# Substitutions in a nanobody designed against atpC

The target was A-type ATP synthase subunit C (atpC) from Archaeoglobus fulgidus.

Target sequence: MITMIYKGNRAAWAYIVARTKVMKSRLLKPEDFRKLLNMEFDEIVRYIGETEYKKEIDELGYKFTGPRLLDHALYANLARTYRKLIEVSFGASKFLIMKYLEKWDVWNIINIIRGKMANVQPEVVDDILVPAGERDMDFWKTLLVKDIEEIVKSFEGTPYYEPLSKIGSEDMSKIEDGLYKVYYRELLKLNPSDFAMKLFLDFIKMEIDIRNVKTLLRLKAEDATPDEIMECTIPGGYELTEEELRKLAAMPIDEMIKALEGYWFWNDVQIEGKEVAAVEIEFDKVWIKTISKRASNYPLSILPVLQYIVLKKVEVDNLRVLGWGKYYGLPSEEIERQMVIL

Starting nanobody, numbered sequentially along its chain: QVQLQESGGGLVQAGGSLRLSCTTSGRTFSSYAFGWFRQAPGEEREFVGAITYSGGRTYYADSVKGRFTISRDNAKNTFYLQMNSLKTEDTAVYYCAAKTYRWLTGYSQYDYWGQGTQVTVSS

Modelled complex:
């Protein structure tokens, strides 16, 4: 029965949380990023080569240089880290970790298709693949050499086939949104059979809220119609239900911003005078603060593990922004503006 | 749901000028950050420059600073690259690209791309 499969062994939760705390202690700290911002690109690669990324930098340094070395090393390390979490997990924790990490199949699908449409060489797309979901790297490498029709056929019999089958008849952005809608829809089908499952599902719903508030603000700044906004949002939010989103989408932007002050994610958010990208970074900071607080309130649950999964991705994103920005000579102030540092 | 189309490429003598345009179709030009990239035969795509979501800040690769200028016209849904003092090493296919989340310089960071326009600088 699904309920019996999802009941976690308390020893299994304590074990995976303990393993996760060790992994989290190896994350780069704000002071590390302060140092990195004062470095040039080659210094950054050398610094990272003395951290958790050493293995990947050492192994890939013979084959790659410059920003490609960095991208490949960061995403390979991300994949290895996520696979380690699956490997050391059992029972309910393993099931939930694997379900959450299935988003990386969506990531890989999107980037392979984008690469083919933009005539990017397959070996460059390979730099950013993350084989941390249901499918392994051999599967993804096989797709790199297939055409789009063959890629779509590879997903027959899966929920992802439906949005993929529309390639050519709809805009690519709608296909990509459709893939994420499928991912979240399948997660939300899980039954809240106990408190541990409820914590997981609430996390997913709150993640959807964060994604949807960004979409709402971006599209309102673009003067999108309420119908266009609703088409781009993901159903199943925690407080931003479909009904709430329709009401907000119909408001003038100033009235909508005022109404947003009543939601869980509105905690010291300052949007006046800021670009859309800066506002989105503020919501990423709110999300990190929220998941960290909830993880500390429920320390023997999936939440500390989900917190780590999110924090590791944020670190990889920050390192990519930093490395590429330094390589192309952006001012340190602009690079820092694009990073999520608490 | 943004589609990008470059125009304005062609043949120009060294020291000359050329203006590239990138026209968007679909929604909401003002919410995208835009980048120009270029690719010479046998080379990887390289960053040329970018302009932020609101068009307030521009950034350039060292190789083009002082020679190239990026601007945007939100009313026309058009993003420009003004290239002055062109050199033979500027010869490449030039691509425009758009990003909806966090502006970045790496081409793997951009979500949407145009088809490209050829710029050839002769001596």
């Amino acid at each position: 029965m699904i309920t019996m499969i999802y009941k976690g062994n308390r020893a299994a939760w304590a074990y995976i949380v303990a393993r996760t705390k060790v992994m989290k202690s190896r994350l780069l700290k704000p002071e590390d990023f302060r140092k990195l911002l004062n470095m040039e690109f080659d210094e950054i690669v050398r610094y990272i080569g003395e951290t958790e990324y050493k293995k990947e930098i050492d192994e890939l340094g013979y084959k790659f240089t410059g920003p490609r070395l960095l991208d490949h090393a960061l995403y390979a390390n991300l994949a290895r880290t996520y696979r380690k979490l699956i490997e050391v997990s059992f029972g309910a924790s393993k099931f939930l970790i694997m379900k959450y990490l299935e988003k990386w199949d969506v990531w890989n699908i999107i980037n392979i298709i984008r690469g083919k449409m933009a005539n990017v060489q397959p070996e460059v797309v390979d730099d950013i693949l993350v084989p941390a979901g249901e499918r392994d790297m051999d599967f993804w490498k096989t797709l790199l050499v297939k055409d789009i029709e063959e890629i779509v056929k590879s997903f027959e019999g899966t929920p992802y086939y439906e949005p993929l089958s529309k390639i050519g008849s709809e805009d690519m952005s709608k296909i990509e949104d459709g893939l994420y809608k499928v991912y979240y829809r399948e997660l939300l089908k899980l039954n809240p059979s106990d408190f541990a499952m409820k914590l997981f599902l609430d996390f997913i719903k709150m993640e959807i809220d964060i994604r949807n508030v960004k979409t709402l603000l971006r599209l309102k700044a673009e003067d999108a119609t309420p119908d266009e906004i609703m088409e781009c949002t993901i159903p199943g939010g925690y407080e931003l239900t479909e009904e709430e989103l329709r009401k907000l989408a119909a408001m003038p932007i100033d009235e909508m911003i005022k109404a947003l002050e009543g939601y869980w994610f509105w905690n010291d958010v300052q949007i006046e005078g800021k670009e859309v990208a800066a506002v989105e970074i503020e919501f990423d900071k709110v999300w990190i603060k929220t998941i960290s607080k909830r993880a500390s309130n429920y320390p023997l649950s999936i939440l500390p593990v989900l917190q780590y999964i999110v924090l590791k991705k944020v670190e990889v994103d920050n390192l990519r922004v930093l490395g590429w920005g330094k390589y192309y000579g952006l001012p340190s102030e602009e690079i820092e503006r694009q990073m999520v540092i608490l | 749901q943004v589609q990008l189309q470059e125009s304005g490429g062609g043949l120009v003598q060294a020291g000359g000028s050329l203006r590239l345009s990138c026209t968007t179709s679909g929604r909401t030009f003002s919410s995208y950050a835009f980048g120009w990239f270029r690719q010479a035969p046998g080379e990887e795509r390289e960053f040329v420059g970018a302009i932020t979501y609101s068009g307030g800040r521009t950034y350039y690769a060292d190789s083009v600073k002082g020679r190239f200028t990026i601007s945007r016209d939100n009313a026309k849904n058009t993003f420009y690259l003004q290239m002055n003092s062109l050199k033979t090493e500027d010869t490449a296919v030039y691509y425009c690209a758009a990003k909806t989340y966090r502006w970045l310089t790496g081409y793997s960071q951009y979500d949407y791309w145009g088809q490209g326009t050829q710029v050839t600088v002769s001596s």

Every structure and binding outcome below came from prediction rather than measurement.

## Step 1: Y53P and Q109E

Y53P in CDR2 and Q109E in CDR3 were together expected to make no difference. Neither the starting design nor the variant could be placed reliably on the target, so the starting design remained the parent, the best design so far.

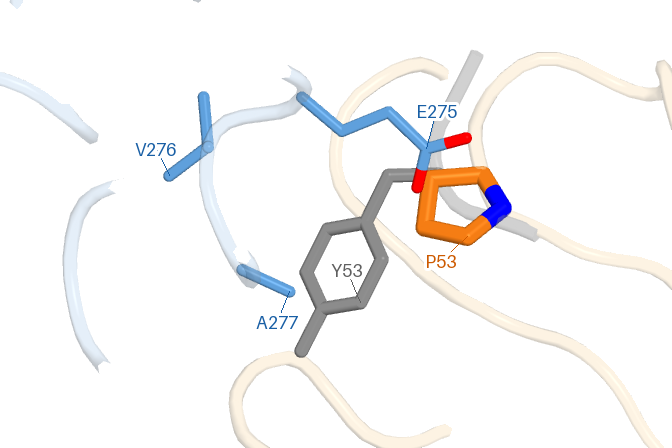
Y53P, with the old side chain in gray, the new one in orange, and target Glu275, Val276 and Ala277 in blue. Here and below, any dashes link polar atoms that lie close in one sampled model; some don't hold up in repeat predictions, and the text doesn't count them.

## Step 2: G106S and Q109E

Pairing G106S with Q109E, both in CDR3, left predicted binding just as poor. The added hydroxyl and negative charge produced no well-defined complex, and the parent was kept.

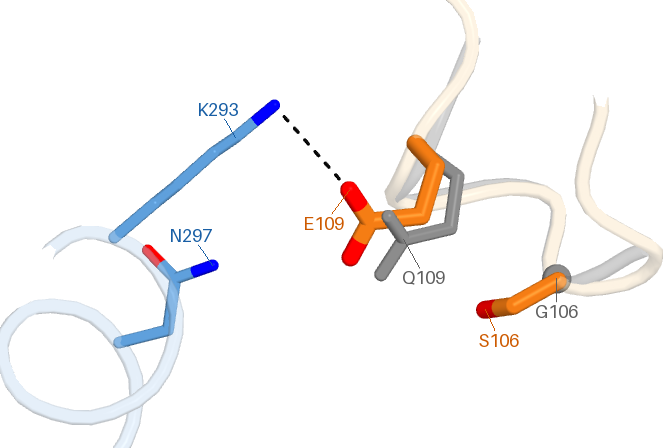
Q109E and G106S with target Lys293 and Asn297, the old binder overlaid on the new pose.

## Step 3: W103I

The CDR3 substitution W103I was expected to help greatly. The nanobody now took a defined position, with Ile103 against target Leu330. A branched aliphatic side chain suits a leucine neighbor, and its smaller size may have let this version of the loop settle. The variant became the parent.

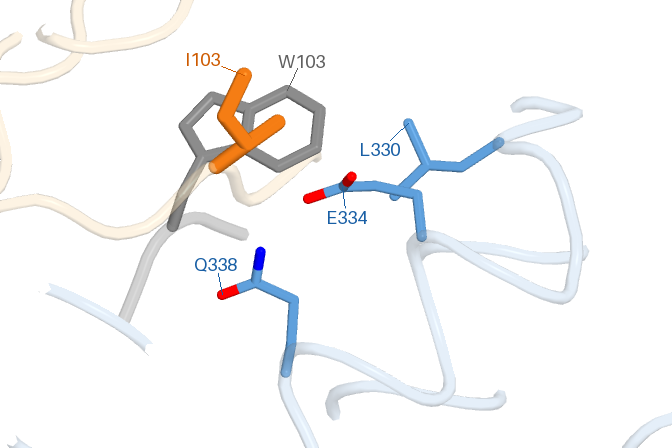
W103I with target Leu330, Glu334 and Gln338.

## Step 4: T52S and Q109E

Combining T52S in CDR2 with Q109E was expected to hurt badly. In the parent, Thr52 had no consistent partner, while Gln109 rested against target Trp324. The variant had no reliable placement, so contacts could not reveal the cause. It was discarded.

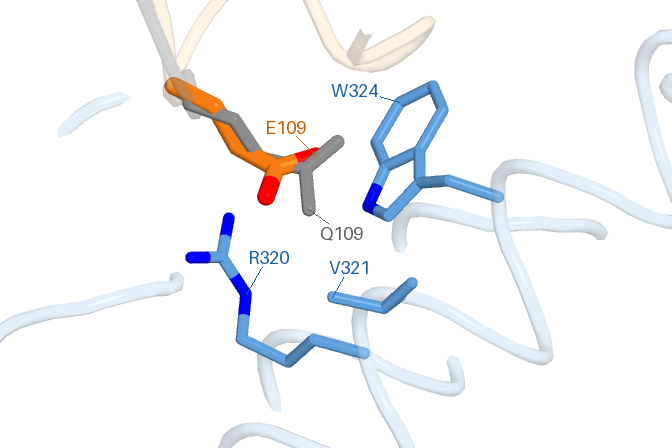
Q109E with target Arg320, Val321 and Trp324.

## Step 5: T100W and G106W

T100W and G106W, both in CDR3, were expected to hurt severely. Binder Thr100 had lain against target Arg218, and binder Gly106 had grazed target Trp324. With tryptophans in their place, the complex became uncertain. The large rings may have crowded the interface, though neither was tested alone. The parent stood.

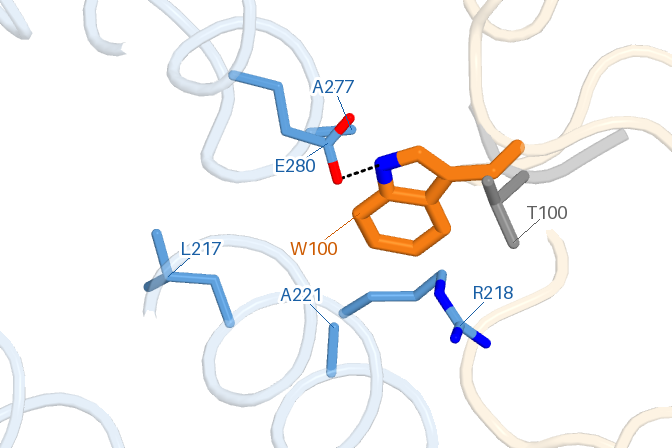
T100W with target Arg218, Ala221, Ala277 and Glu280.

## Step 6: G106S and Q109E

On the Ile103 parent, G106S with Q109E was expected to hurt, though with some doubt. Binder Ser106 pressed against target Trp324, which the glycine had only grazed, and hydrogen-bonded to target Arg320. Binder Glu109 exchanged the glutamine's contact with Trp324 for a salt bridge to the same arginine.

Elsewhere, contacts rearranged: binder Ser54 gained a hydrogen bond to target Glu275, while binder Tyr53 lost its bond to the backbone of target Val276. Such losses may have offset the gains. The pair was not kept.

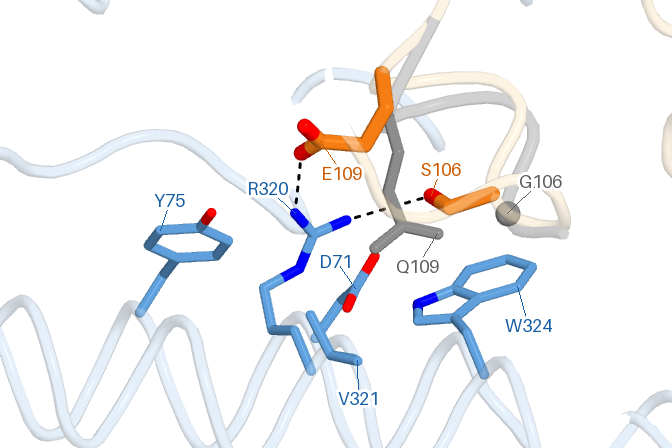
Q109E and G106S with target Asp71, Tyr75, Arg320, Val321 and Trp324.

## Step 7: Y107P and S108T

The adjacent CDR3 substitutions Y107P and S108T were expected to help. Binder Tyr107 had touched target Val124 and Trp324, and proline retained only the latter. Binder Thr108 preserved the serine's hydrogen bonds to target Asp71 and Arg320 and added packing against target Ile128.

Threonine's extra methyl group plausibly suited that hydrophobic neighbor, and proline may have stiffened the loop, but their effects could not be separated. Both were carried forward.

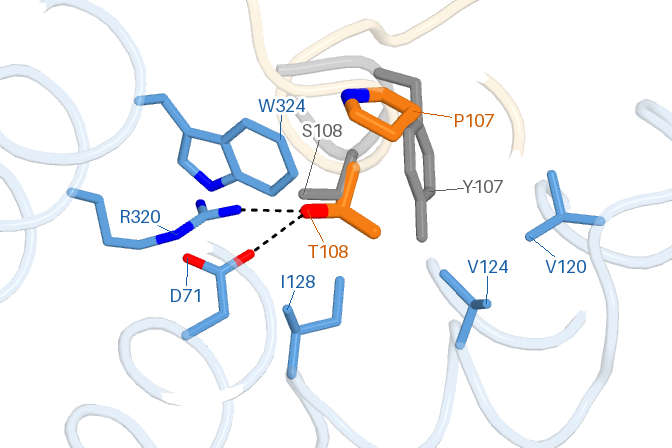
S108T and Y107P with target Asp71, Val124, Ile128, Arg320 and Trp324.

## Step 8: R27Y, Y53K, R57Y and Y59N

R27Y in CDR1, together with Y53K, R57Y and Y59N in CDR2, was expected to hurt greatly. The parent's Arg27 had formed a salt bridge with target Glu222, and its Arg57 with target Glu275 and Glu334. Binder Tyr53 and Tyr59 had hydrogen-bonded to those last two glutamates, respectively, with Tyr59 also covering target Leu330 and Pro331.

The variant had no dependable orientation, perhaps because these acidic target residues lost their partners all at once. The parent was retained.

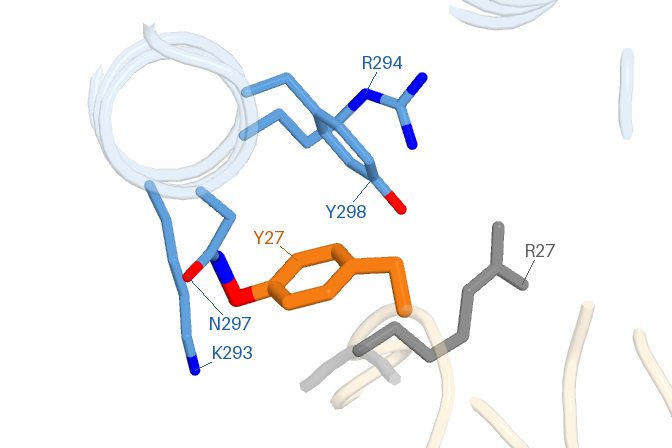
R27Y with target Lys293, Arg294, Asn297 and Tyr298, the old binder overlaid on the new pose.

## Step 9: Y101K, G106M and T108Q

The CDR3 set Y101K, G106M and T108Q was expected to hurt substantially. Binder Tyr101 had nestled among target Arg218, Val276, Ala277 and Glu280. Lysine removed that ring, while longer side chains replaced binder Gly106 beside target Trp324 and binder Thr108 beside target Asp71, Ile128 and Arg320. Lost packing or crowding could explain why no clear complex emerged. The set was dropped.

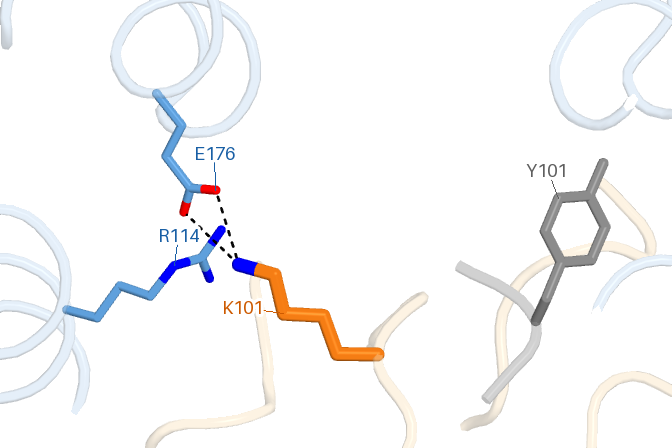
Y101K with target Arg114 and Glu176, the old binder overlaid on the new pose.

## Step 10: G35S, T52S, Y53P, I103W and Q109E

G35S in CDR1, T52S and Y53P in CDR2, and I103W and Q109E in CDR3 were together expected to help greatly. The nanobody shifted on the target. Its restored Trp103 kept the isoleucine's contact with target Leu330 and the backbone hydrogen bond to target Gln338, and now also packed against target Glu334 and Gln338. Binder Glu109 left target Trp324 to lie against target Trp107 and Ile128, forming a salt bridge with target Arg320 and a hydrogen bond from its backbone to target Arg114.

Binder Ser35 made no lasting target contact. Binder Ser52 and Pro53 only brushed target Glu275, and the hydrogen bonds of Tyr53 were gone, but neighboring Ser54 gained one to that glutamate. Binder Tyr101 lost its packing against target Arg218, Val276 and Ala277, while framework Val2 and Phe47 reached target Asp171 and Leu330, respectively.

No single substitution could be credited. Trp103, Ser52, Pro53 and Glu109 had all appeared in poorly ranked designs, suggesting that their value depended on the surrounding sequence. This variant became the parent.

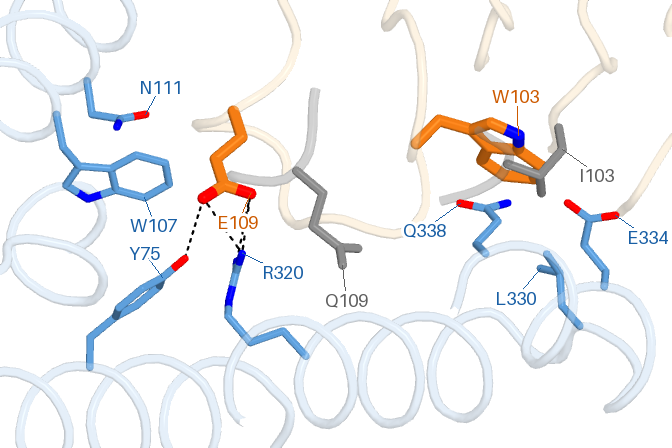
Q109E and I103W with target Trp107, Arg320, Leu330, Glu334 and Gln338.

## Step 11: P53S and T100P

P53S in CDR2 with T100P in CDR3 was expected neither to help nor to hurt. Binder Ser53, like the proline, only skimmed target Glu275. Binder Pro100 replaced the threonine's packing against target Arg218 with faint contact there and at target Ala277. Other contacts came and went, apparently in balance, and the parent was unchanged.

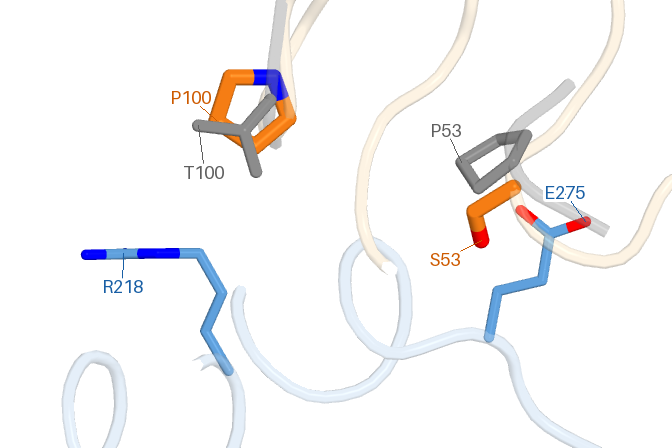
T100P and P53S with target Arg218 and Glu275.

## Step 12: P53S, T105L and G106S

Joining P53S to the CDR3 substitutions T105L and G106S was expected to hurt severely. Binder Ser53 and Ser106 gained hydrogen bonds to target Glu275 and Arg320, respectively, and binder Leu105 lay against target Trp324, Tyr328 and Leu330.

However, the hydrogen bond from the backbone of binder Thr105 to target Tyr328 disappeared, as did the salt bridge from binder Arg57 to target Glu275. Larger side chains may have displaced the loop, but the contacts did not clearly explain so large a decline. The variant was discarded.

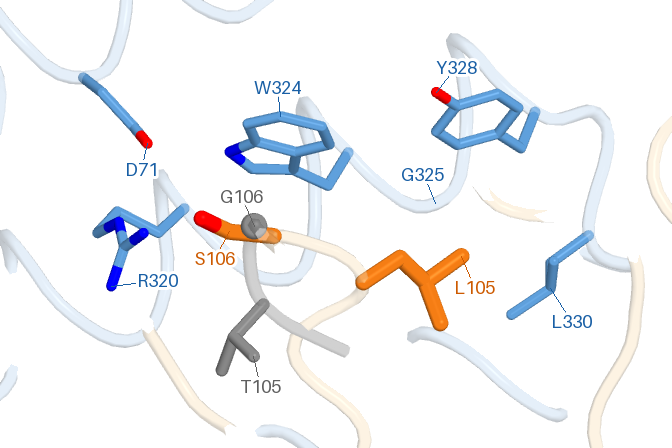
T105L and G106S with target Arg320, Trp324, Tyr328 and Leu330.

## Step 13: S52N

With S52N in CDR2, little change in binding was expected. Binder Asn52 hydrogen-bonded to target Glu275, which the shorter serine had scarcely reached. Meanwhile, binder Val2 and Tyr112 lost packing against target Asp171, and binder Phe47 against target Leu330, possibly cancelling the gain. Ser52 was kept.

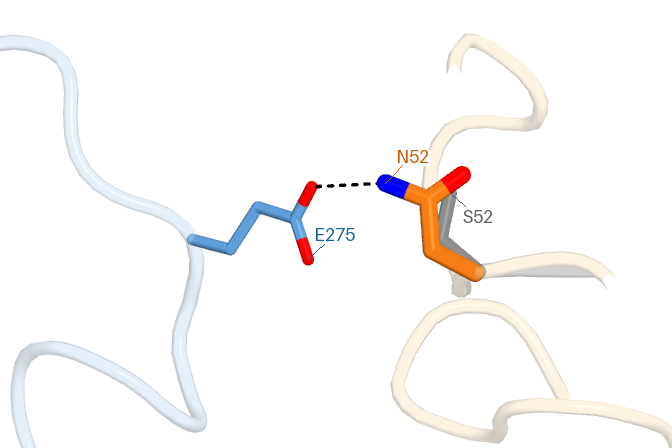
S52N with target Glu275.

## Step 14: T100E

T100E in CDR3 was expected to be about neutral. Binder Glu100 kept the packing against target Arg218 and added a salt bridge to it, but also approached the negative charge of target Glu222. That repulsion, and the lost salt bridge between binder Asp111 and target Arg114, may have balanced the new attraction. Thr100 was kept.

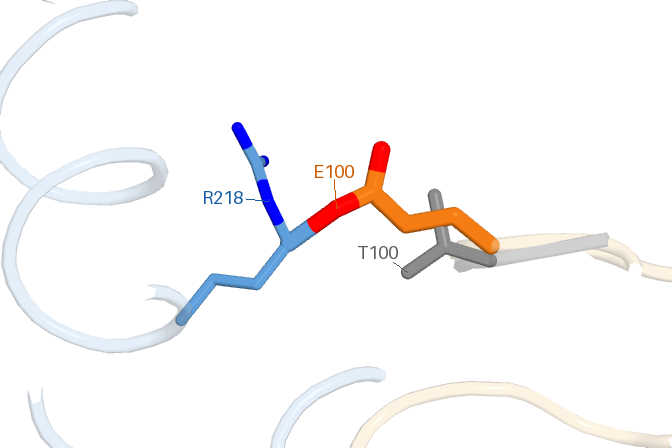
T100E with target Arg218.

## Final design

The best design came from step 10 and was predicted to bind far better than the start. It carried G35S, T52S, Y53P, Y107P, S108T and Q109E, with position 103 back at tryptophan.

Final sequence: QVQLQESGGGLVQAGGSLRLSCTTSGRTFSSYAFSWFRQAPGEEREFVGAISPSGGRTYYADSVKGRFTISRDNAKNTFYLQMNSLKTEDTAVYYCAAKTYRWLTGPTEYDYWGQGTQVTVSS

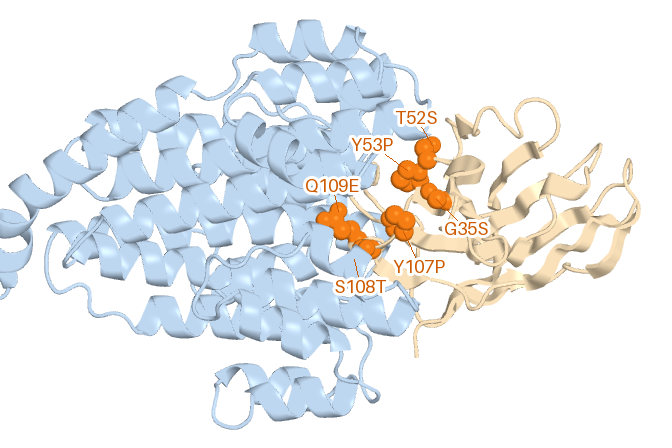
The final complex, with the target in pale blue, the binder in pale orange, and side chains that differ from the start as orange spheres.

## What the predictions favored

The predictions favored a CDR3 that set hydrophobic side chains, Trp103 and Leu104, against target Leu330 and its neighbors, with backbone hydrogen bonds to target Gln338 and, from binder Thr105, to target Tyr328. Isoleucine was preferred at binder position 103 in the starting sequence, so the best size appeared to depend on context. The favored loop also placed aromatic Tyr101 against target Glu280 and Ile281, Thr108 against target Val125 and Ile128, and acidic Glu109 opposite target Arg320.

Around this core, the best design met target Glu222, Glu275 and Glu334 with positive charges (binder Arg27 and Arg57) and hydroxyl groups (binder Ser31, Ser54 and Tyr59). Binder positions 52, 53 and 100 tolerated some variation, though added polar contacts there brought no predicted gain.

The predictions disfavored replacing the binder's Arg27, Tyr53, Arg57 and Tyr59 together, and sets that included Trp100, Lys101, Leu105 or Gln108. No variant that replaced binder Gly106 improved on its parent. Although that position was never changed alone, the results favored keeping glycine there and avoiding added bulk beside target Trp324.